A phenylalanine at the end of a target helix lies among the binding loops of a nanobody, with a second phenylalanine and an open strand edge nearby. The target is a DUF1902 domain-containing protein from Kitasatospora.

Target sequence: MSAFQPRLPVRITLLRARGEWRHSITPEGGGFICGRLGDLPDDADPDQARRAAEAMLARLGREFHGAELTVSWDGLSGTVTPAQR

Starting nanobody: QVQLVESGGGSVQAGGSLRLSCAASGRTINFYMMAWFRQAPGKERENVAVIFIELDLTYYAESVKGRFTISRDNAKNTVYLQMNSLKPEDTAVYYCAAADRNSRSFHWNEDQFYWGQGTQVTVSS

Co-folded model of the target and the binder:
Amino acid sequence: MSAFQPRLPVRITLLRARGEWRHSITPEGGGFICGRLGDLPDDADPDQARRAAEAMLARLGREFHGAELTVSWDGLSGTVTPAQR
Amino acid sequence: QVQLVESGGGSVQAGGSLRLSCAASGRTINFYMMAWFRQAPGKERENVAVIFIELDLTYYAESVKGRFTISRDNAKNTVYLQMNSLKPEDTAVYYCAAADRNSRSFHWNEDQFYWGQGTQVTVSS
Repeated sequence: MSAFQPRLPVRITLLRARGEWRHSITPEGGGFICGRLGDLPDDADPDQARRAAEAMLARLGREFHGAELTVSWDGLSGTVTPAQR
Repeated sequence: QVQLVESGGGSVQAGGSLRLSCAASGRTINFYMMAWFRQAPGKERENVAVIFIELDLTYYAESVKGRFTISRDNAKNTVYLQMNSLKPEDTAVYYCAAADRNSRSFHWNEDQFYWGQGTQVTVSS
């Protein structure tokens, strides 16, 4: 029986839908991770959304990958890489 | 003792929809994650969708992207799988699974999950 093993995130996209910020993450090998960015006010701006996404990815990296994940943003899309430290 | 009970399976024509439910019963526990897996005849069991409760994230396999939605009722330890645009390839036994925080958090080995009995989904051409 195969276990579920989360794969390393490689891309993230943010979007605002129905008055909330949401994210979509592409892991290596396919599939996607998504959700609402928590702890944001309804009027959060894109900078606030990017910072929340970075915190979420940092937690995801520590909890599932043993790594610190960083994002290189282009607007609301970003490339996710493990930190080199 | 924790039991997971799936319901909502059945037969449907291609293009149709079904909604699966999975209810946890027994002692109160704070699940870290709940998931749907499926197993078609002659194939290995595969993950379809996961909800990471503490992280408030969902995962979907590529094969169900845009067609299936996992959700949870926060008050009830109940998870749902809304399945739209069903295809014959979705025919399988669907299993609910859950892991709690105390069972070595972040351990993705299937023997660390509580498992339901499974519910059959059959999609006809």

All structures and outcomes here are computed from models of the interface, not measured. Numbering runs sequentially along each chain, without an antibody scheme. Each step makes replacements in the binder and is compared with the reference, the best design so far.

Step 1. Is predicted binding better after p.Tyr32Arg + p.Glu54Gln + p.Asp56Gln + p.Phe106Leu, or not?

Result: Not better; about the same. In CDR1, Arg32 keeps tyrosine's contact with target Phe64 and hydrogen-bonds to target Glu63, now through that residue's backbone. In CDR3, Leu106 trades those partners for target Gln5, His65 and Gly66. The CDR2 glutamines contribute little contact.

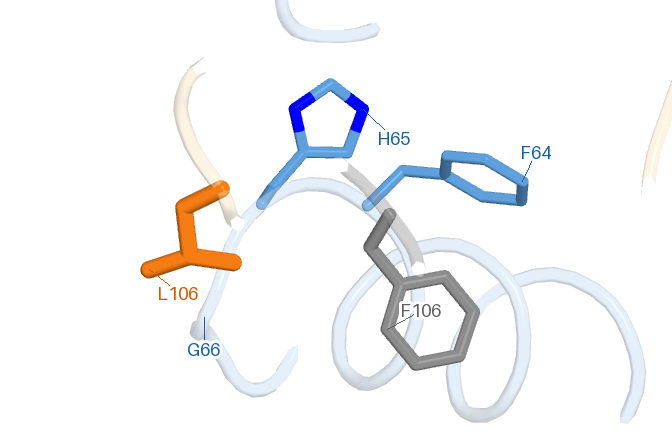
p.Phe106Leu near target Phe64, His65 and Gly66, with the old side chain gray, the new orange and target residues blue. These views use one predicted model apiece and draw its polar contacts as dashes; the text goes by what most predictions agree on, which may be fewer bonds.

Step 2. True or false: with p.Phe106Arg, the binder is expected to bind less well than the reference.

Result: False; predicted binding holds. Phe106 rests against target Glu63 and Phe64, whereas arginine reaches target Gly66. The ring appears dispensable here.

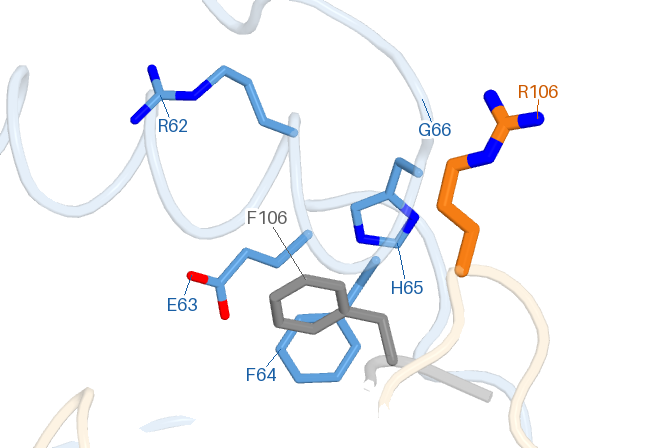
p.Phe106Arg beside target residues Arg62 to Gly66.

Step 3. If we make p.Leu57Pro, do we lose predicted affinity?

Result: Yes, it falls sharply. Leu57 in CDR2 nestles against target His23, Ile33 and Met56; the variant has no reliable docking. Proline probably removes hydrophobic contact and distorts the neighbouring strand pairing.

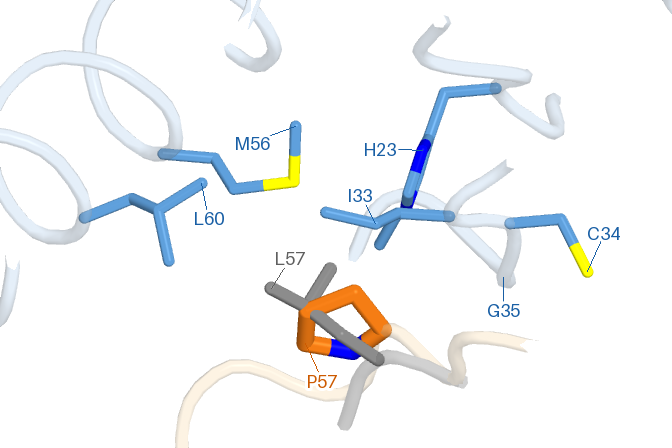
p.Leu57Pro with target His23, Ile33, Met56 and Leu60.

Step 4. Does p.Tyr32Arg + p.Glu54Trp + p.Leu55Pro + p.Glu110Asp weaken or strengthen modelled binding?

Result: It weakens it, leaving the binder's placement uncertain. Leu55 in CDR2 normally meets target Arg59 and Phe64, so proline there is a suspect, though no replacement is isolated.

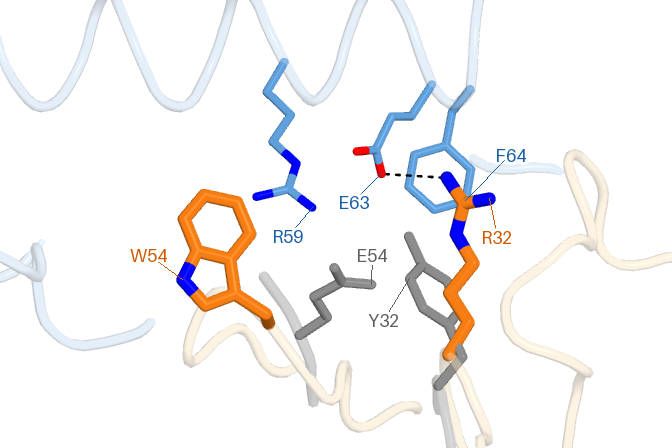
p.Tyr32Arg and p.Glu54Trp near target Arg59, Glu63 and Phe64.

Step 5. Is the p.Thr58Asn + p.Tyr59Glu + p.Glu110Arg variant predicted to strengthen or weaken binding?

Result: Predicted to weaken it greatly, with no dependable pose. In the reference's CDR2, Thr58 pairs with the backbone of target Cys34, and Tyr59 covers target Phe4, Gly31 and Ile33. A charge on that greasy patch may be responsible.

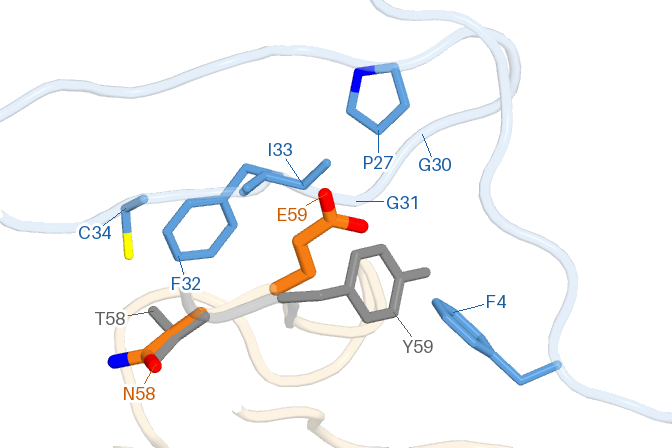
p.Tyr59Glu and p.Thr58Asn near target Phe4 and Gly30 to Cys34.

Step 6. Does p.Leu55Tyr cost us anything in predicted binding?

Result: Yes, a great deal, and no convincing complex emerges. Leucine's place against target Arg59 and Phe64 may be too tight for an aromatic ring.

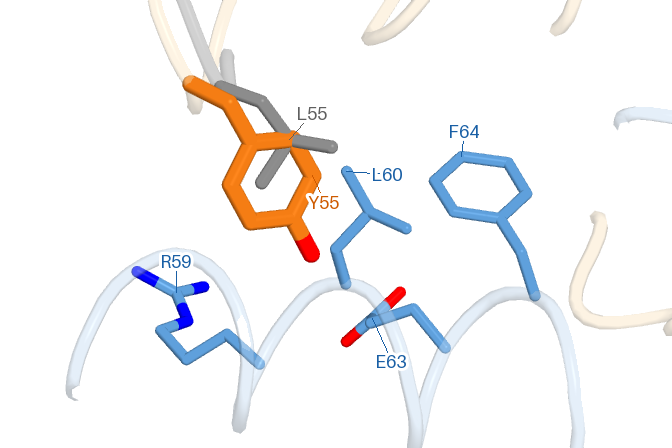
p.Leu55Tyr with target Arg59, Leu60, Glu63 and Phe64.

Step 7. Is computed binding better after p.Phe52Met + p.Thr58Ser + p.Tyr59Asp, or not?

Result: It is far worse, and the docking is unreliable. Both binder rings removed here touch target Phe4 in the reference. An acid at 59 again accompanies a loss, but again not alone.

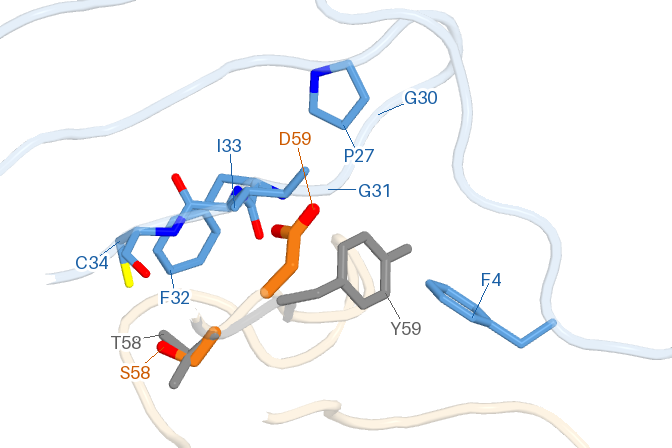
p.Tyr59Asp and p.Thr58Ser near target Phe4, Pro27 and Gly30 to Cys34.

Step 8. True or false: with p.Phe52Asp, modelled binding falls below the reference's.

Result: True, far below, with no trustworthy pose. Phe52 in CDR2 contacts both Phe4 and Phe64 of the target. Aspartate would offer those rings little surface and probably bury an unpaired charge.

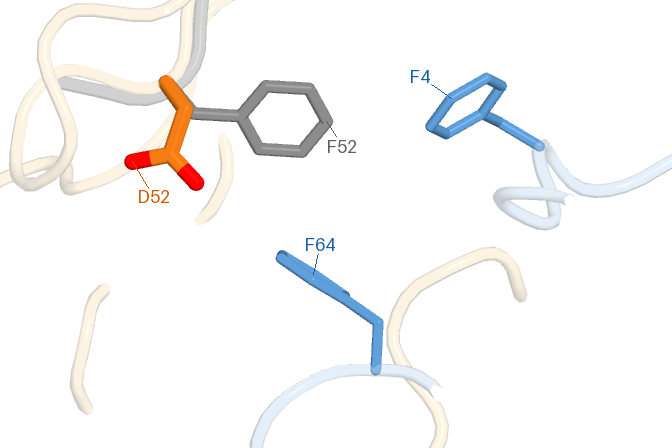
p.Phe52Asp with target Phe4 and Phe64.

Step 9. If we make p.Leu55Gln + p.Asp56Ile + p.Asn109Met + p.Glu110Tyr, do we lose predicted affinity?

Result: Yes, heavily, and the model cannot place the binder confidently. Binder residues 56 and 109 have little contact to lose, while Glu110 in CDR3 touches target Met1 and Ser2. Making Leu55 polar is a plausible, unproven cause.

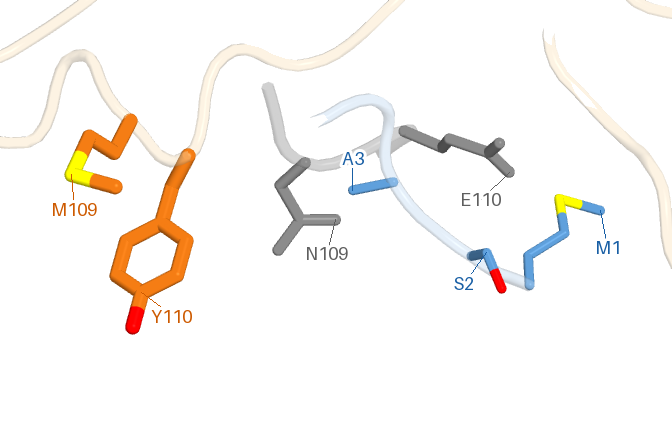
p.Glu110Tyr and p.Asn109Met near target Met1, Ser2 and Ala3.

Step 10. Does p.Asp56His weaken or strengthen expected binding?

Result: Neither; it is steady. Both side chains only graze target Gly35 and Arg36, suggesting a peripheral position.

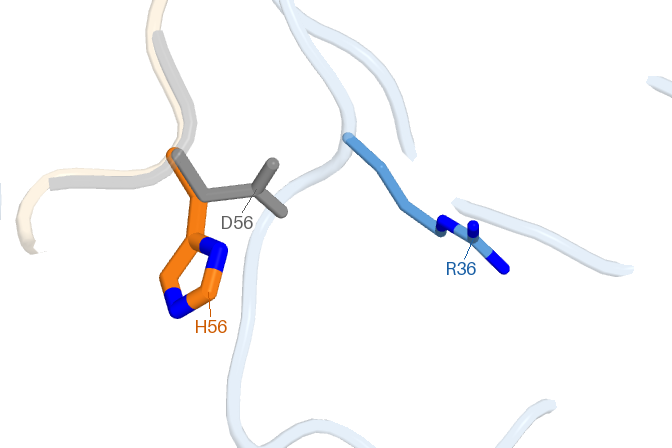
p.Asp56His near target Arg36.

Step 11. Is the p.Glu54Ser variant predicted to strengthen or weaken binding?

Result: Predicted to strengthen it greatly, so it becomes the reference. Glu54 merely brushes target Arg59, whereas Ser54 makes a backbone hydrogen bond to it and another bond to target Glu63. Losing a negative charge near Glu63 may help, but the earlier glutamine and tryptophan combinations bring no gain, suggesting that serine's small size and hydroxyl matter.

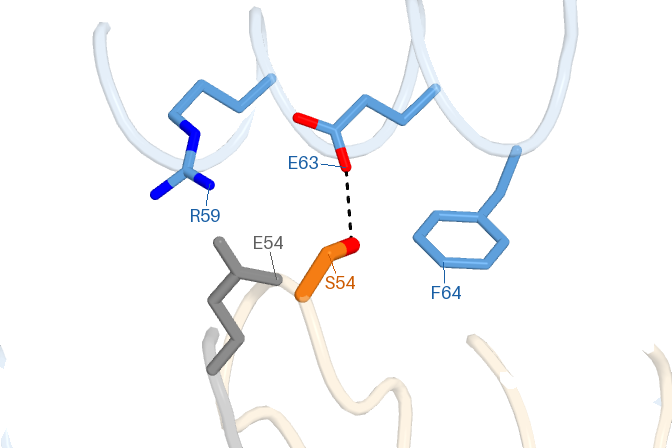
p.Glu54Ser with target Arg59, Glu63 and Phe64.

Step 12. Does p.Val50Ser + p.Leu55Phe + p.Leu57Phe + p.Phe106Leu cost us any predicted binding?

Result: Yes, a large amount. In the binder, position 50 loses target Phe4, position 57 loses target Met56, and Leu106 only skims the helix end. Ser54's bond to target Glu63 also disappears. Phe55 keeps leucine's partners, but the larger rings may disturb the fit.

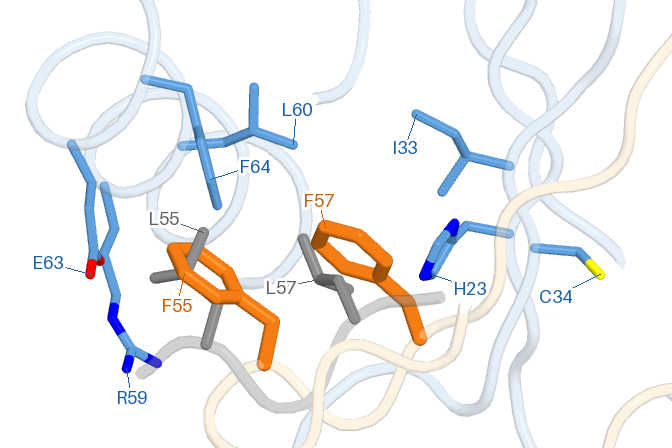
p.Leu57Phe and p.Leu55Phe near target His23, Ile33, Arg59, Leu60 and Phe64.

Step 13. Is modelled binding better after p.Asn109Pro, or not?

Result: Not better; essentially unchanged. This CDR3 asparagine hardly reaches target Phe4 and proline makes no lasting contact, so little seems at stake.

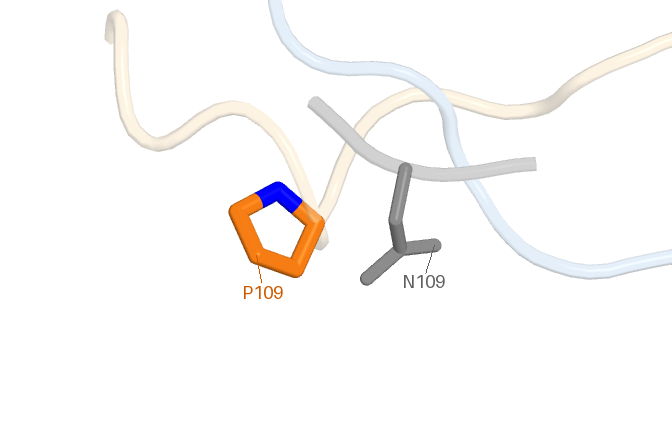
p.Asn109Pro, with no target residue close enough to draw.

Step 14. True or false: with p.Phe52Tyr + p.Thr58Met + p.His107Asn, the binder is predicted to bind less well than the reference.

Result: False; predicted binding improves, and all three replacements carry forward. Tyr52 keeps an aromatic ring against target Pro6 and Phe64, exchanging target Ile33 for Leu60. Met58 restores backbone pairing with target Cys34, which Thr58 only grazes in the Ser54 design. Neither residue at 107 makes steady contact. The credit cannot be divided.

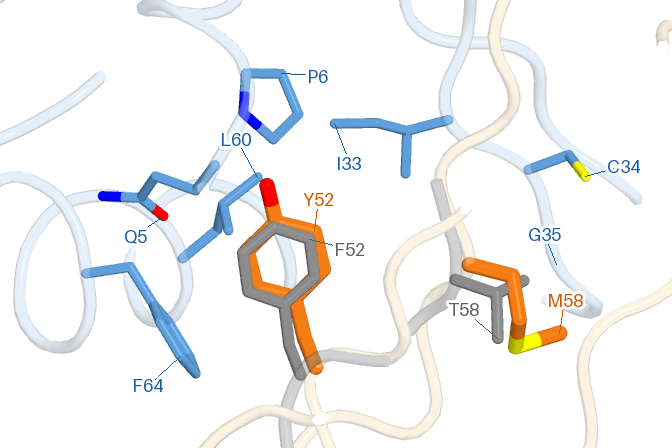
p.Phe52Tyr and p.Thr58Met with target Pro6, Ile33, Cys34, Leu60 and Phe64.

Step 15. If we make p.Tyr32Ser + p.Trp108Tyr + p.Asn109Pro + p.Glu110Ser, do we lose predicted affinity?

Result: No, we gain it, and this becomes the reference. The replaced positions do not explain why: Ser32 and Tyr108 largely give up their predecessors' contacts around target Phe64, while 109 and 110 remain unengaged. The binder shifts, however, bringing its Asn47 and Tyr59 onto target Phe4 and its Met58 against target Cys34, which may account for the gain.

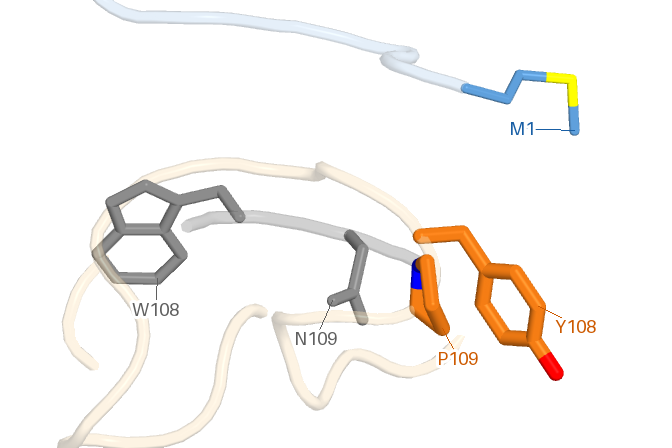
p.Trp108Tyr and p.Asn109Pro near target Met1.

Step 16. Does p.Tyr52Glu + p.Leu55Phe + p.Asp56Asn + p.Asn107Pro weaken or strengthen computed binding?

Result: It weakens it severely. The binder moves, and positions 52 and 55 lose their hold on target Leu60 and Phe64. Pro107 also lacks the hydrogen bond Asn107 now makes to target Gln5. An acid at 52 and a ring at 55 both echo earlier single-replacement losses.

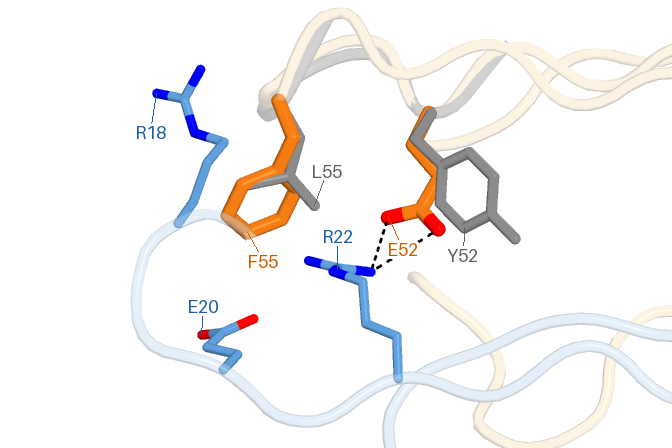
p.Leu55Phe and p.Tyr52Glu with target Arg18, Glu20 and Arg22.

Step 17. Is the p.Met58Pro variant predicted to strengthen or weaken binding?

Result: Neither; predicted binding stays about level, and Met58 is kept. Proline loses the packing against target Cys34 but retains the backbone hydrogen bond, presumably through its carbonyl, since it has no amide hydrogen to donate.

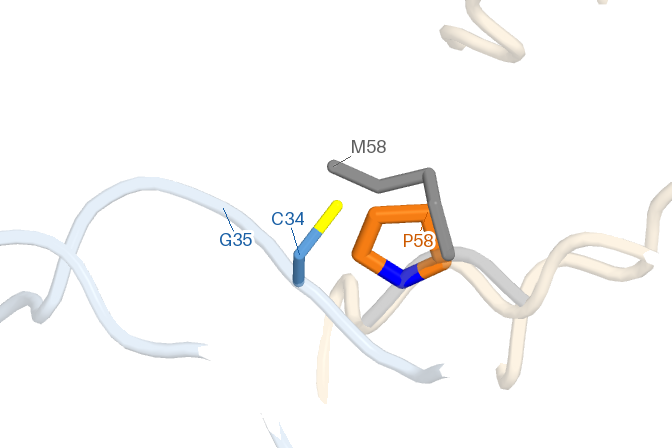
p.Met58Pro with target Cys34 and Gly35.

Step 18. Does p.Ser105Pro cost us anything in expected binding?

Result: Yes, binding is predicted to drop. This CDR3 position moves from target Gln5 to His65, and binder residues 57, 58 and 59 lose target Leu60, Cys34 and Phe4 respectively. The stiffer loop may tilt CDR2 away, despite new CDR1 contacts.

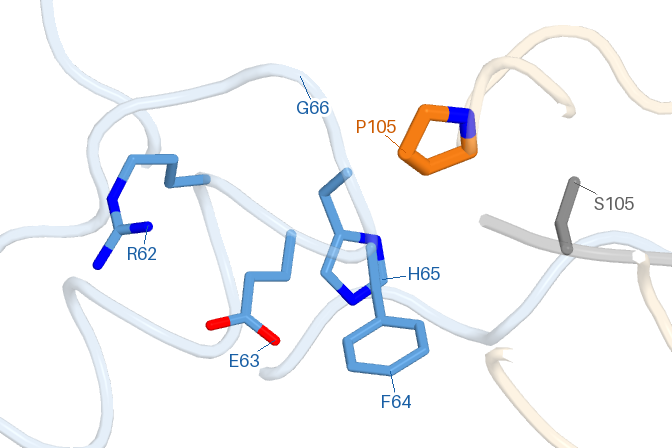
p.Ser105Pro beside target residues Arg62 to Gly66.

The best design comes from step 15 and is predicted to bind far better than the start, with a confidently modelled interface. It carries p.Tyr32Ser + p.Phe52Tyr + p.Glu54Ser + p.Thr58Met + p.His107Asn + p.Trp108Tyr + p.Asn109Pro + p.Glu110Ser.

Final sequence: QVQLVESGGGSVQAGGSLRLSCAASGRTINFSMMAWFRQAPGKERENVAVIYISLDLMYYAESVKGRFTISRDNAKNTVYLQMNSLKPEDTAVYYCAAADRNSRSFNYPSDQFYWGQGTQVTVSS

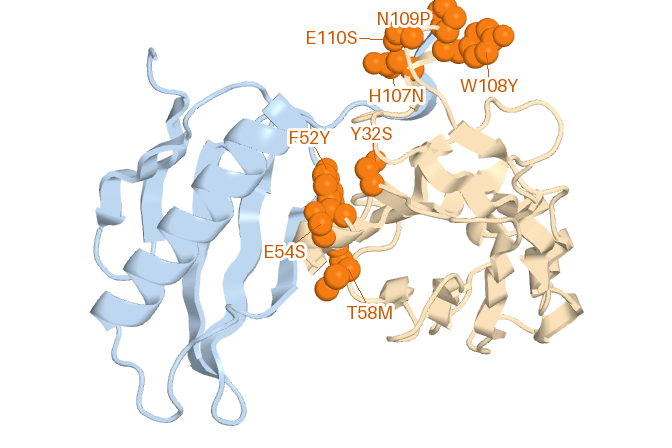
The final complex, target pale blue and binder pale orange, with side chains that differ from the start as orange spheres.

The predictions favor a binder whose CDR2 covers the target's hydrophobic surface around Phe4, Ile33, Leu60 and Phe64. That means an aromatic ring at binder position 52, leucines at 55 and 57, and probably the retained Val50 and Tyr59. Binder residues 58 and 60 pair with the backbone of target Cys34 and Phe32, with some side-chain freedom at 58. Serine is favored at 54, although its hydrogen bonds are not steady features of the final model. In the binder's CDR3, Arg104 meets target Glu63 and Phe64, while residues 105 to 107 hold target Phe4 and Gln5. Binder positions 56 and 109 look tolerant. The predictions disfavor acids at 52 and probably 59, aromatic rings at 55, and proline at 57 or 105.